Side-chain changes in an antibody Fv designed against Calmodulin-2

The target was Calmodulin-2, whose residues carry no prefix: MADQLTDEQIAEFKEAFSLFDKDGDGCITTKELGTVMRSLGQNPTEAELQDMINEVDADGNGTIDFPEFLNLMAKKMKDTDSEEELKEAFRVFDKDQNGFISAAELRHVMTNLGEKLTDEEVDEMIREADVDGDGQINYEEFVKVMMAK

The starting Fv had heavy (H:) and light (L:) chains, each numbered sequentially: VH: DVQLQESGPSLVKPSQTLSLTCSVTGDSITRKSWSWIRKFPGNRLEYMGYVKHNGSTGYNPSLKSRISITRDTSKNQYYLDLNSVTTEDTATYYCANKSPFYWGQGTLVTVSA VL: DIVLTQSPATLSVTPGNSVSLSCRASQSYGNIIHWYQQKSHESPRLLIKYADTLNSGIPSRFRGRGRGTRFRLSINSVETEDFGMYFCQQQGLDTSTFGGGTKLEIK

Structure prediction before any mutation:
């Protein structure tokens, strides 16, 4: 996972990480993870942050070394890239560029992207995303919900 | 100041278990992750493995069937057990933090009949 | 498995001259490299962390640089206390790898 980061990204992440490594021992606390990420211009949700902490330190009282930090950041950056690819696929159908597409168009994109979701799972997600029942779906929010799974 | 000190026998016979202790002062071992490294004759260094603050371990694949790293939090110590040693396990053994950015003084262990 | 190749194996230098030590990684990306000095009868001493960050208390004549697979440690105006072994280390997620070392000795 860390192998998918550019040298420039690694250098940037090293600078931020080093500011919070107060003992100089190559580690930050898990409680500092959110602060380090925000110093890098990231804005993780509380759920995202908790998932990242749980991956390396389920009890939340430990430390994170730099390889672990890079691995967590690489996974987040990969998820963001996948999110943008999905949004772009949906955006093709957003003729008036208002952020919405029809439920039929959304299903078409999901089917053609080869996602591992069943038709029933896709149908359920579409029903939940069409909050006002008008057949228009905020595909950026739909992508965020889908990627959280 | 965190300080690390290795202790244990300097001579071990082939087929026995090499057992070493690292005594840590200046910090609690339950807050950080710790490692063992060894240096062979000829100046080759080998990272042996680590124990994390929560007790989970990671071992060098070349040693995984023979190595065990454990700890006693009440004594602020952690341990290396290396089973079934041969003369090729003769080395200076160091305890260190996981990175490993700071190291103990090292202890020479000779494996000889 | 990552291999770190350090060169030269031995480097003879007159105090006051500058040297550069090489560390090459077999892994193409994501290398986290640290540099250590080890003098006779001493434990390794961290000099440079993360390829180019000088560790606290280390003289500024030591400098690290490199990206990708090629990393170097420079010592500007070598002093007599600088003679000894130098190791690079790649820090991995589950383990670490050390280079074979460069011996810096007086010419």

All structures and binding outcomes described here were computational predictions, and none was measured.

1. Changing L:Tyr29 to Arg and L:Tyr50 to Asp was predicted to impair binding, so the starting design remained the incumbent. L:Tyr29 had made no steady contact, whereas L:Tyr50 in CDR-L2 had lain against Lys14 and Phe66. The candidate could not be placed reliably on the target, but a small carboxylate was probably a poor substitute for that ring.

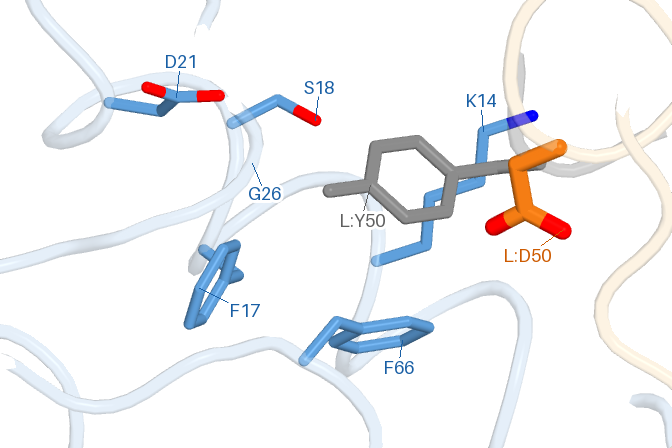
L:Tyr50 to Asp near Lys14, Phe17 and Phe66, with the old side chain gray, the new one orange and target residues blue. Each close-up shows one of several predicted models, with close polar atoms joined by dashes; a bond that most other predictions lack is treated as absent in the text.

2. With H:Asn97 to Arg and L:Asp52 to Asn, predicted binding was far weaker. H:Asn97 in CDR-H3 had hydrogen-bonded to the Asp25 backbone, and L:Asp52 in CDR-L2 had formed a salt bridge with Lys14. The new contacts were uncertain; either crowding at the backbone or loss of the charge pair could have been responsible.

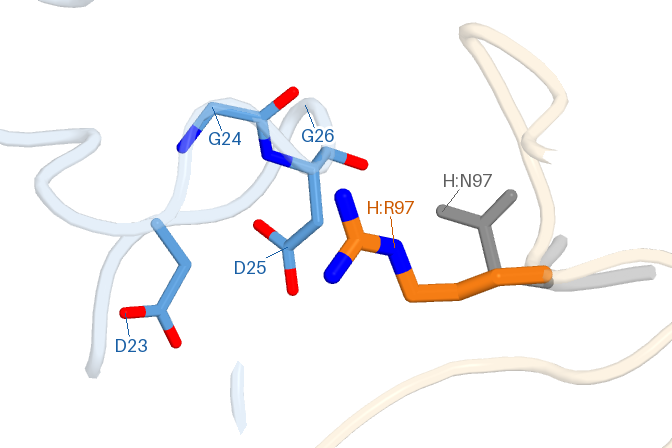
H:Asn97 to Arg, overlaid on the incumbent's pose beside Asp23 to Gly26.

3. Combining H:Asn97 to Phe, L:Asp52 to Trp, L:Gly92 to Tyr and L:Leu93 to Ser gave a much poorer predicted binder. Aromatic groups replaced the polar partners of Asp25 and Lys14, while CDR-L3 gained bulk near Pro67 and lost the leucine that had covered Pro67 and Glu68. No dependable complex emerged, and the effects could not be separated.

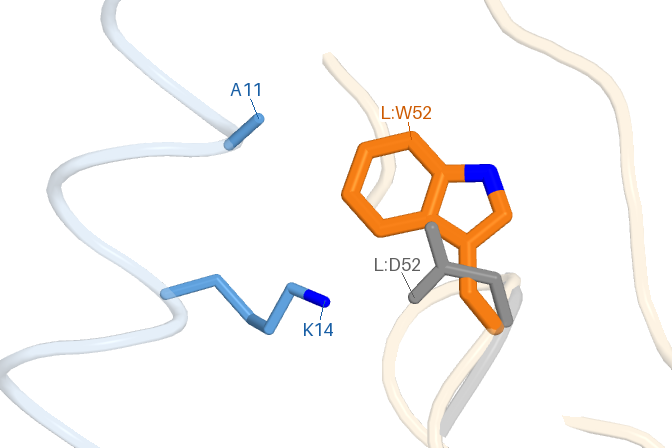
L:Asp52 to Trp, overlaid on the incumbent's pose beside Ala11 and Lys14.

4. H:Arg31 to Asn left predicted binding essentially unchanged and was not retained. Both side chains only grazed Thr63 from CDR-H1, although neighboring H:Lys32 gained packing against Asp25. The positive charge at this peripheral position appeared dispensable.

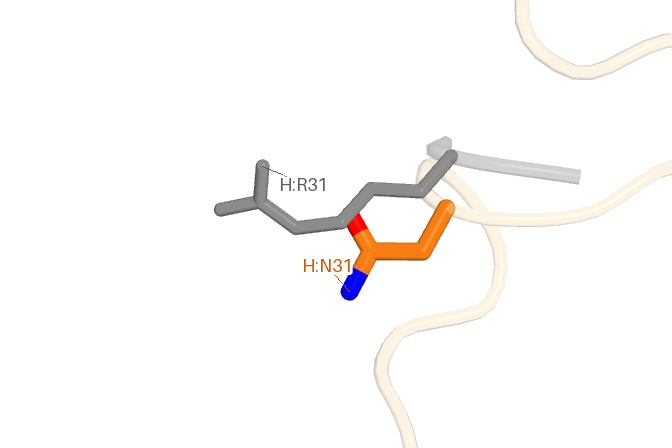
H:Arg31 to Asn, with no target residue near enough to be drawn.

5. H:Tyr102 to Phe was computed to be favorable, and this candidate became the incumbent. The CDR-H3 tyrosine had rested on Asp25; phenylalanine reached Gly24 as well, and H:His53 gained a hydrogen bond to Asp59. Removing the hydroxyl may have let the ring settle more closely against the loop.

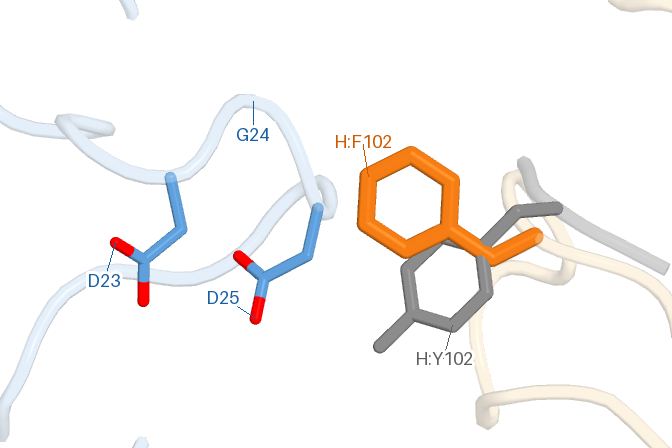
H:Tyr102 to Phe beside Asp23, Gly24 and Asp25.

6. A candidate carrying H:His53 to Arg, L:Lys49 to Gln, L:Tyr50 to Gln and L:Leu93 to Arg was expected to be a far weaker binder. H:His53 in CDR-H2 had hydrogen-bonded to Asp57 and Asp59, L:Tyr50 had covered Lys14 and Phe66, and L:Leu93 had met Pro67, Glu68 and Asn71. Framework residue L:Lys49 had only brushed Gly24, making the other changes likelier causes, though the new geometry was unresolved.

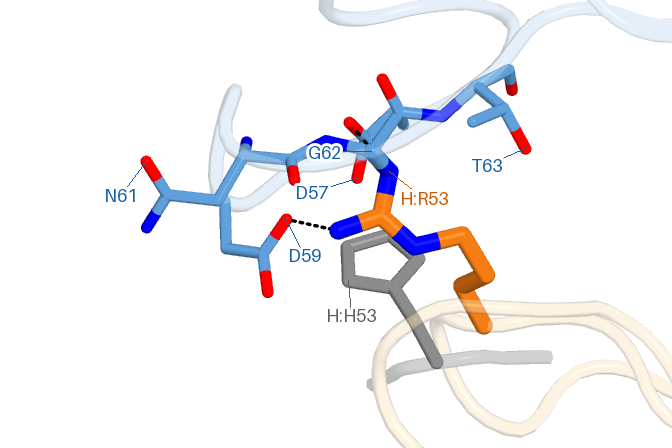
H:His53 to Arg near Asp57, Asp59, Asn61 and Gly62.

7. Enlarging H:Phe102 to Trp was predicted to impair binding. The indole extended the packing from Gly24 and Asp25 to Asp23 and hydrogen-bonded to the Gly24 backbone, but the bond between H:His53 and Asp59 disappeared. The local gain may have come at the expense of fit on the other acidic loop.

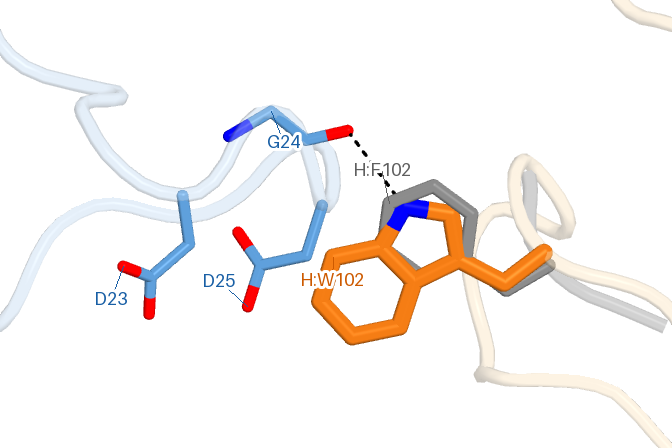
H:Phe102 to Trp beside Asp23, Gly24 and Asp25.

8. Together, L:Tyr29 to Phe and L:Ile32 to Glu in CDR-L1 were computed to be highly unfavorable. In the incumbent, L:Tyr29 lay against Asp3, and L:Ile32 against Phe66, Pro67 and Leu70. The candidate's placement was unreliable, but the cost of burying a carboxylate on that nonpolar patch offered a plausible explanation.

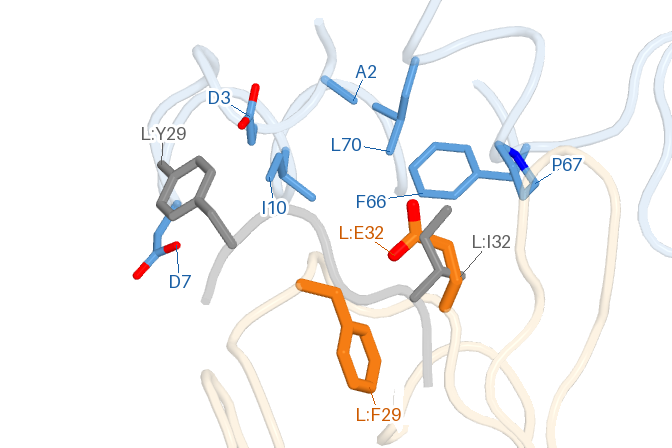
L:Ile32 to Glu and L:Tyr29 to Phe, with Asp3, Phe66, Pro67 and Leu70.

9. Changing H:Lys52 to Arg in CDR-H2 produced a poorer predicted binder. Arginine preserved both the hydrogen bond to the Val56 backbone and the salt bridge with Glu68, yet adjacent H:His53 lost its bond to Asp59. The broader guanidinium group may have shifted the loop despite conserving the charge.

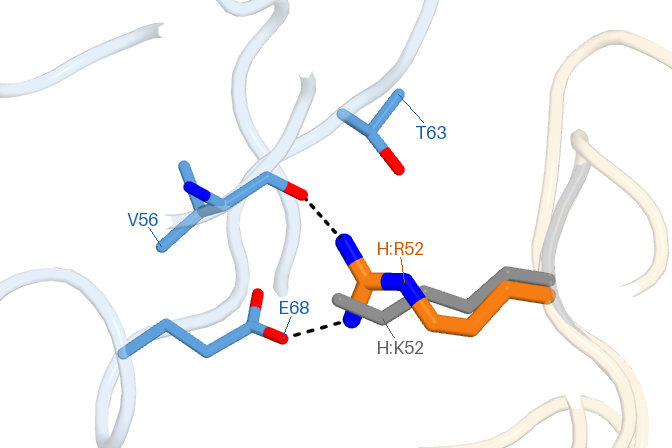
H:Lys52 to Arg near Val56, Thr63 and Glu68.

10. After H:Phe101 to Trp, H:Phe102 to Pro, L:Tyr29 to Trp and L:Asp52 to Glu, predicted binding was much weaker. The phenylalanines had lined Gly24 to Gly26, while the light-chain residues had engaged Asp3 and Lys14. Proline might have distorted CDR-H3, or the larger side chains might have fitted badly; no trustworthy structure distinguished these possibilities.

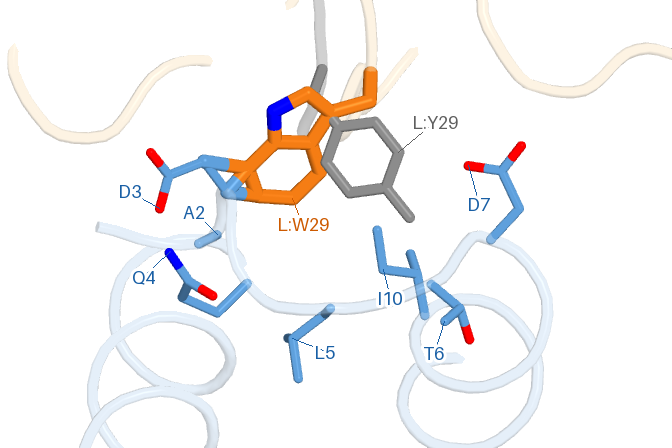
L:Tyr29 to Trp beside Ala2 to Asp7 and Ile10.

11. Pairing L:Tyr50 to Gln with L:Gln91 to Tyr was predicted to impair binding severely. The former removed the ring against Lys14 and Phe66, and the latter added bulk where glutamine already met Pro67. Either could have disrupted packing, although the resulting contacts could not be assigned.

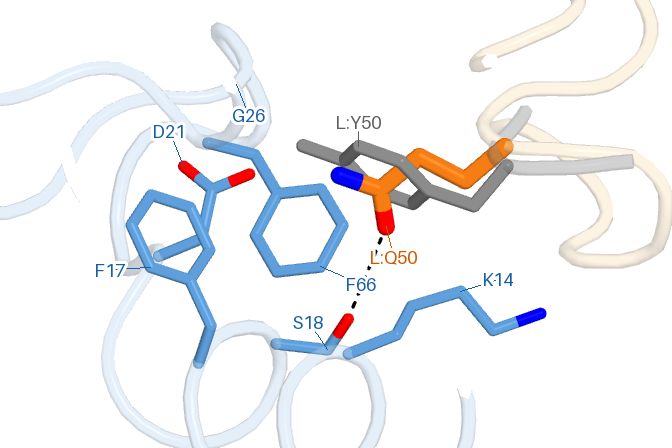
L:Tyr50 to Gln near Lys14, Phe17, Ser18 and Phe66.

12. The candidate with H:Arg31 to Pro, L:Tyr29 to Arg, L:Ile32 to Arg and L:Tyr50 to Trp was a far poorer predicted binder. It had no well-defined pose. Like the earlier glutamate, arginine at L:32 introduced charge where isoleucine had met Phe66, Pro67 and Leu70. A constrained CDR-H1, lost packing on Asp3 or an oversized ring beside Lys14 could also have contributed.

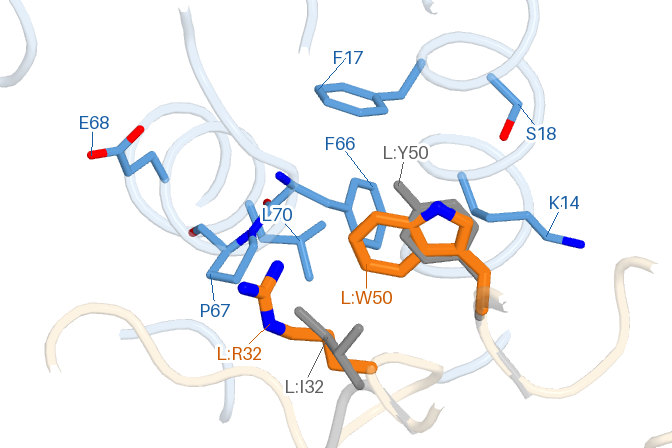
L:Tyr50 to Trp and L:Ile32 to Arg, overlaid on the incumbent's pose near Lys14, Phe66, Pro67 and Leu70.

13. H:Lys32 to Arg in CDR-H1 was computed to be unfavorable. The salt bridges with Asp23 and Asp25 persisted, arginine added packing on Asp25, L:Tyr29 reached Gln4, and H:Asp27 no longer sat close to the like-charged Asp23. Against these apparent gains, H:His53 again lost its bond to Asp59, which may have mattered more.

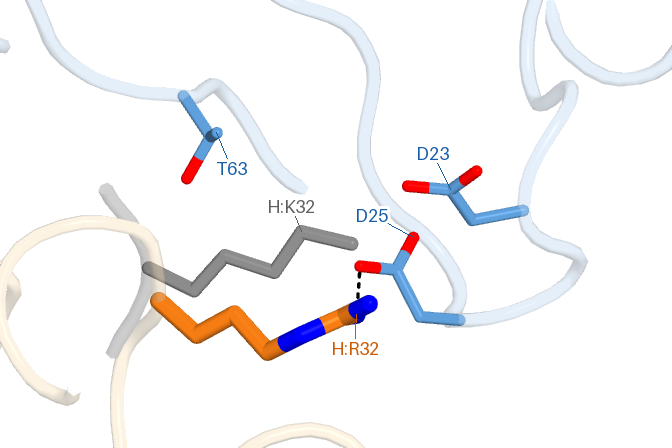
H:Lys32 to Arg near Asp23, Asp25 and Thr63.

14. With H:His53 to Asn, H:Phe101 to Gln, L:Tyr29 to Gln and L:Gly92 to Asp, the Fv was expected to be a much weaker binder. It gave up the histidine bonded to Asp57 and Asp59 and the rings against Asp25, Gly26 and Asp3, while adding negative charge near Pro67 on an acidic target. Its orientation was uncertain, and no single cause could be identified.

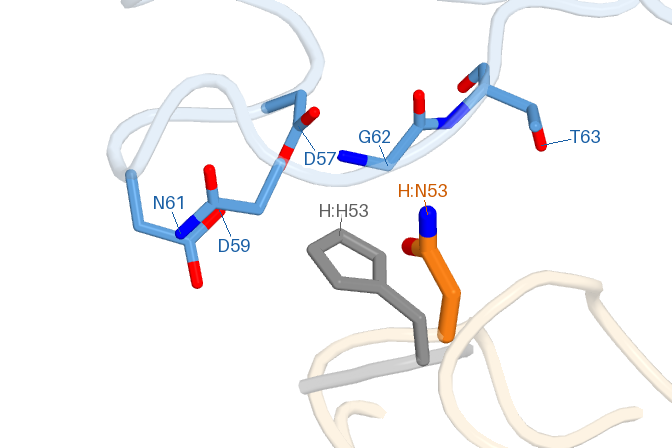
H:His53 to Asn, overlaid on the incumbent's pose near Asp57, Asp59 and Gly62.

15. L:Leu93 to Ile was computed to be roughly neutral, and the incumbent kept leucine. Both isomers lay against Pro67, Glu68 and Asn71, suggesting that this surface accepted an aliphatic group of that size with either branching.

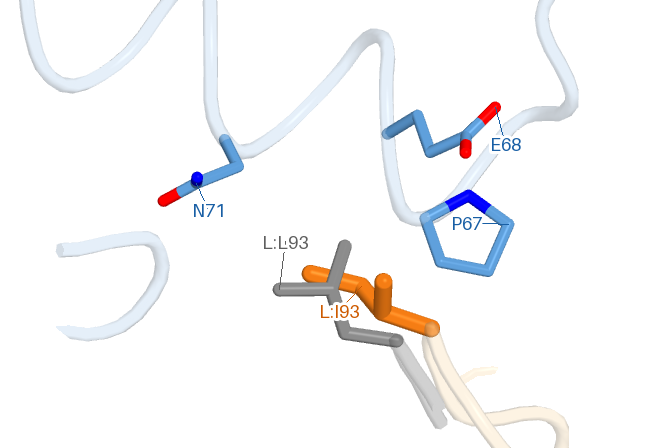
L:Leu93 to Ile beside Pro67, Glu68 and Asn71.

16. L:Gly30 to Leu together with L:Thr53 to Asp was predicted to improve binding, and both were carried forward. Glycine had scarcely reached Ile10, whereas leucine packed against Ile10 and Leu70. Aspartate replaced threonine's hydrogen bond to Lys14 with a salt bridge and packing. Jointly, these gains apparently outweighed its proximity to Glu15 and the loss of H:His53 packing on Asp57.

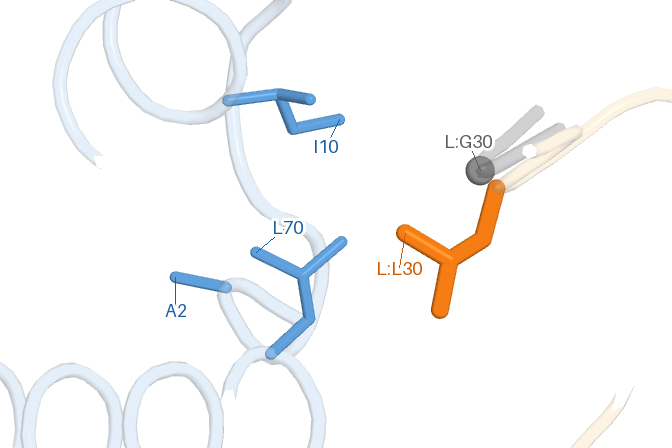
L:Gly30 to Leu near Ala2, Ile10 and Leu70.

17. Introducing H:Arg31 to Asn, H:Trp34 to Tyr, H:Ser56 to Glu and H:Gly58 to Ala gave a better predicted binder, which became the incumbent. H:Asn31 rested on Asn61, whereas arginine had only skimmed Gly62 and Thr63. The other positions made no steady target contact before or after. Since H:Arg31 to Asn alone had been neutral in the starting design, the contacts did not clearly explain the gain.

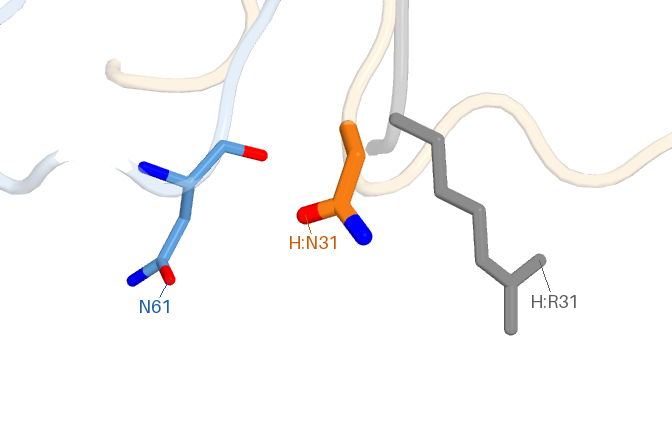
H:Arg31 to Asn beside Asn61.

Candidate 17, which also carried the changes from candidates 5 and 16, was the best design and was expected to be a far stronger binder than the start. Its interface was modelled with confidence, and its sequence was: VH: DVQLQESGPSLVKPSQTLSLTCSVTGDSITNKSYSWIRKFPGNRLEYMGYVKHNGETAYNPSLKSRISITRDTSKNQYYLDLNSVTTEDTATYYCANKSPFFWGQGTLVTVSA VL: DIVLTQSPATLSVTPGNSVSLSCRASQSYLNIIHWYQQKSHESPRLLIKYADDLNSGIPSRFRGRGRGTRFRLSINSVETEDFGMYFCQQQGLDTSTFGGGTKLEIK

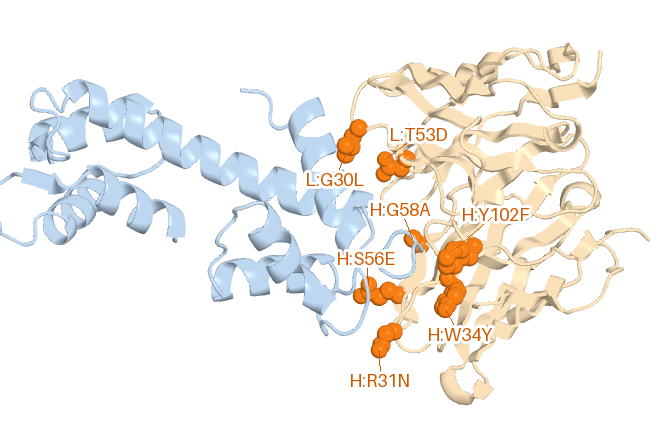
The final complex, with the target pale blue, the binder pale orange and side chains differing from the start as orange spheres.

The predictions favored basic and hydrogen-bonding side chains against the target's acidic loops and adjoining helix: H:Lys32 at Asp23, H:Lys52 and H:Lys98 around Asp65 and Glu68, H:His53 at Asp57 and Asp59, and H:Asn97 and H:Ser99 at the Asp25 backbone. H:Phe101 and H:Phe102 supplied packing there, with phenylalanine preferred to tyrosine or tryptophan at H:102. On the light chain, the favored design set aliphatic residues at L:30, L:32 and L:93 against Ile10, Phe66, Pro67 and Leu70, and surrounded Lys14 with L:Tyr50, L:Asp52 and L:Asp53.

They disfavored arginine at H:32 or H:52 and tryptophan at H:102, enlargements that kept local contacts but coincided with loss of the H:His53 bond to Asp59. Charge at L:32 and replacement of L:Tyr50, L:Asp52, H:His53, H:Asn97 or H:Phe101 also appeared best avoided, although that evidence came only from combined changes.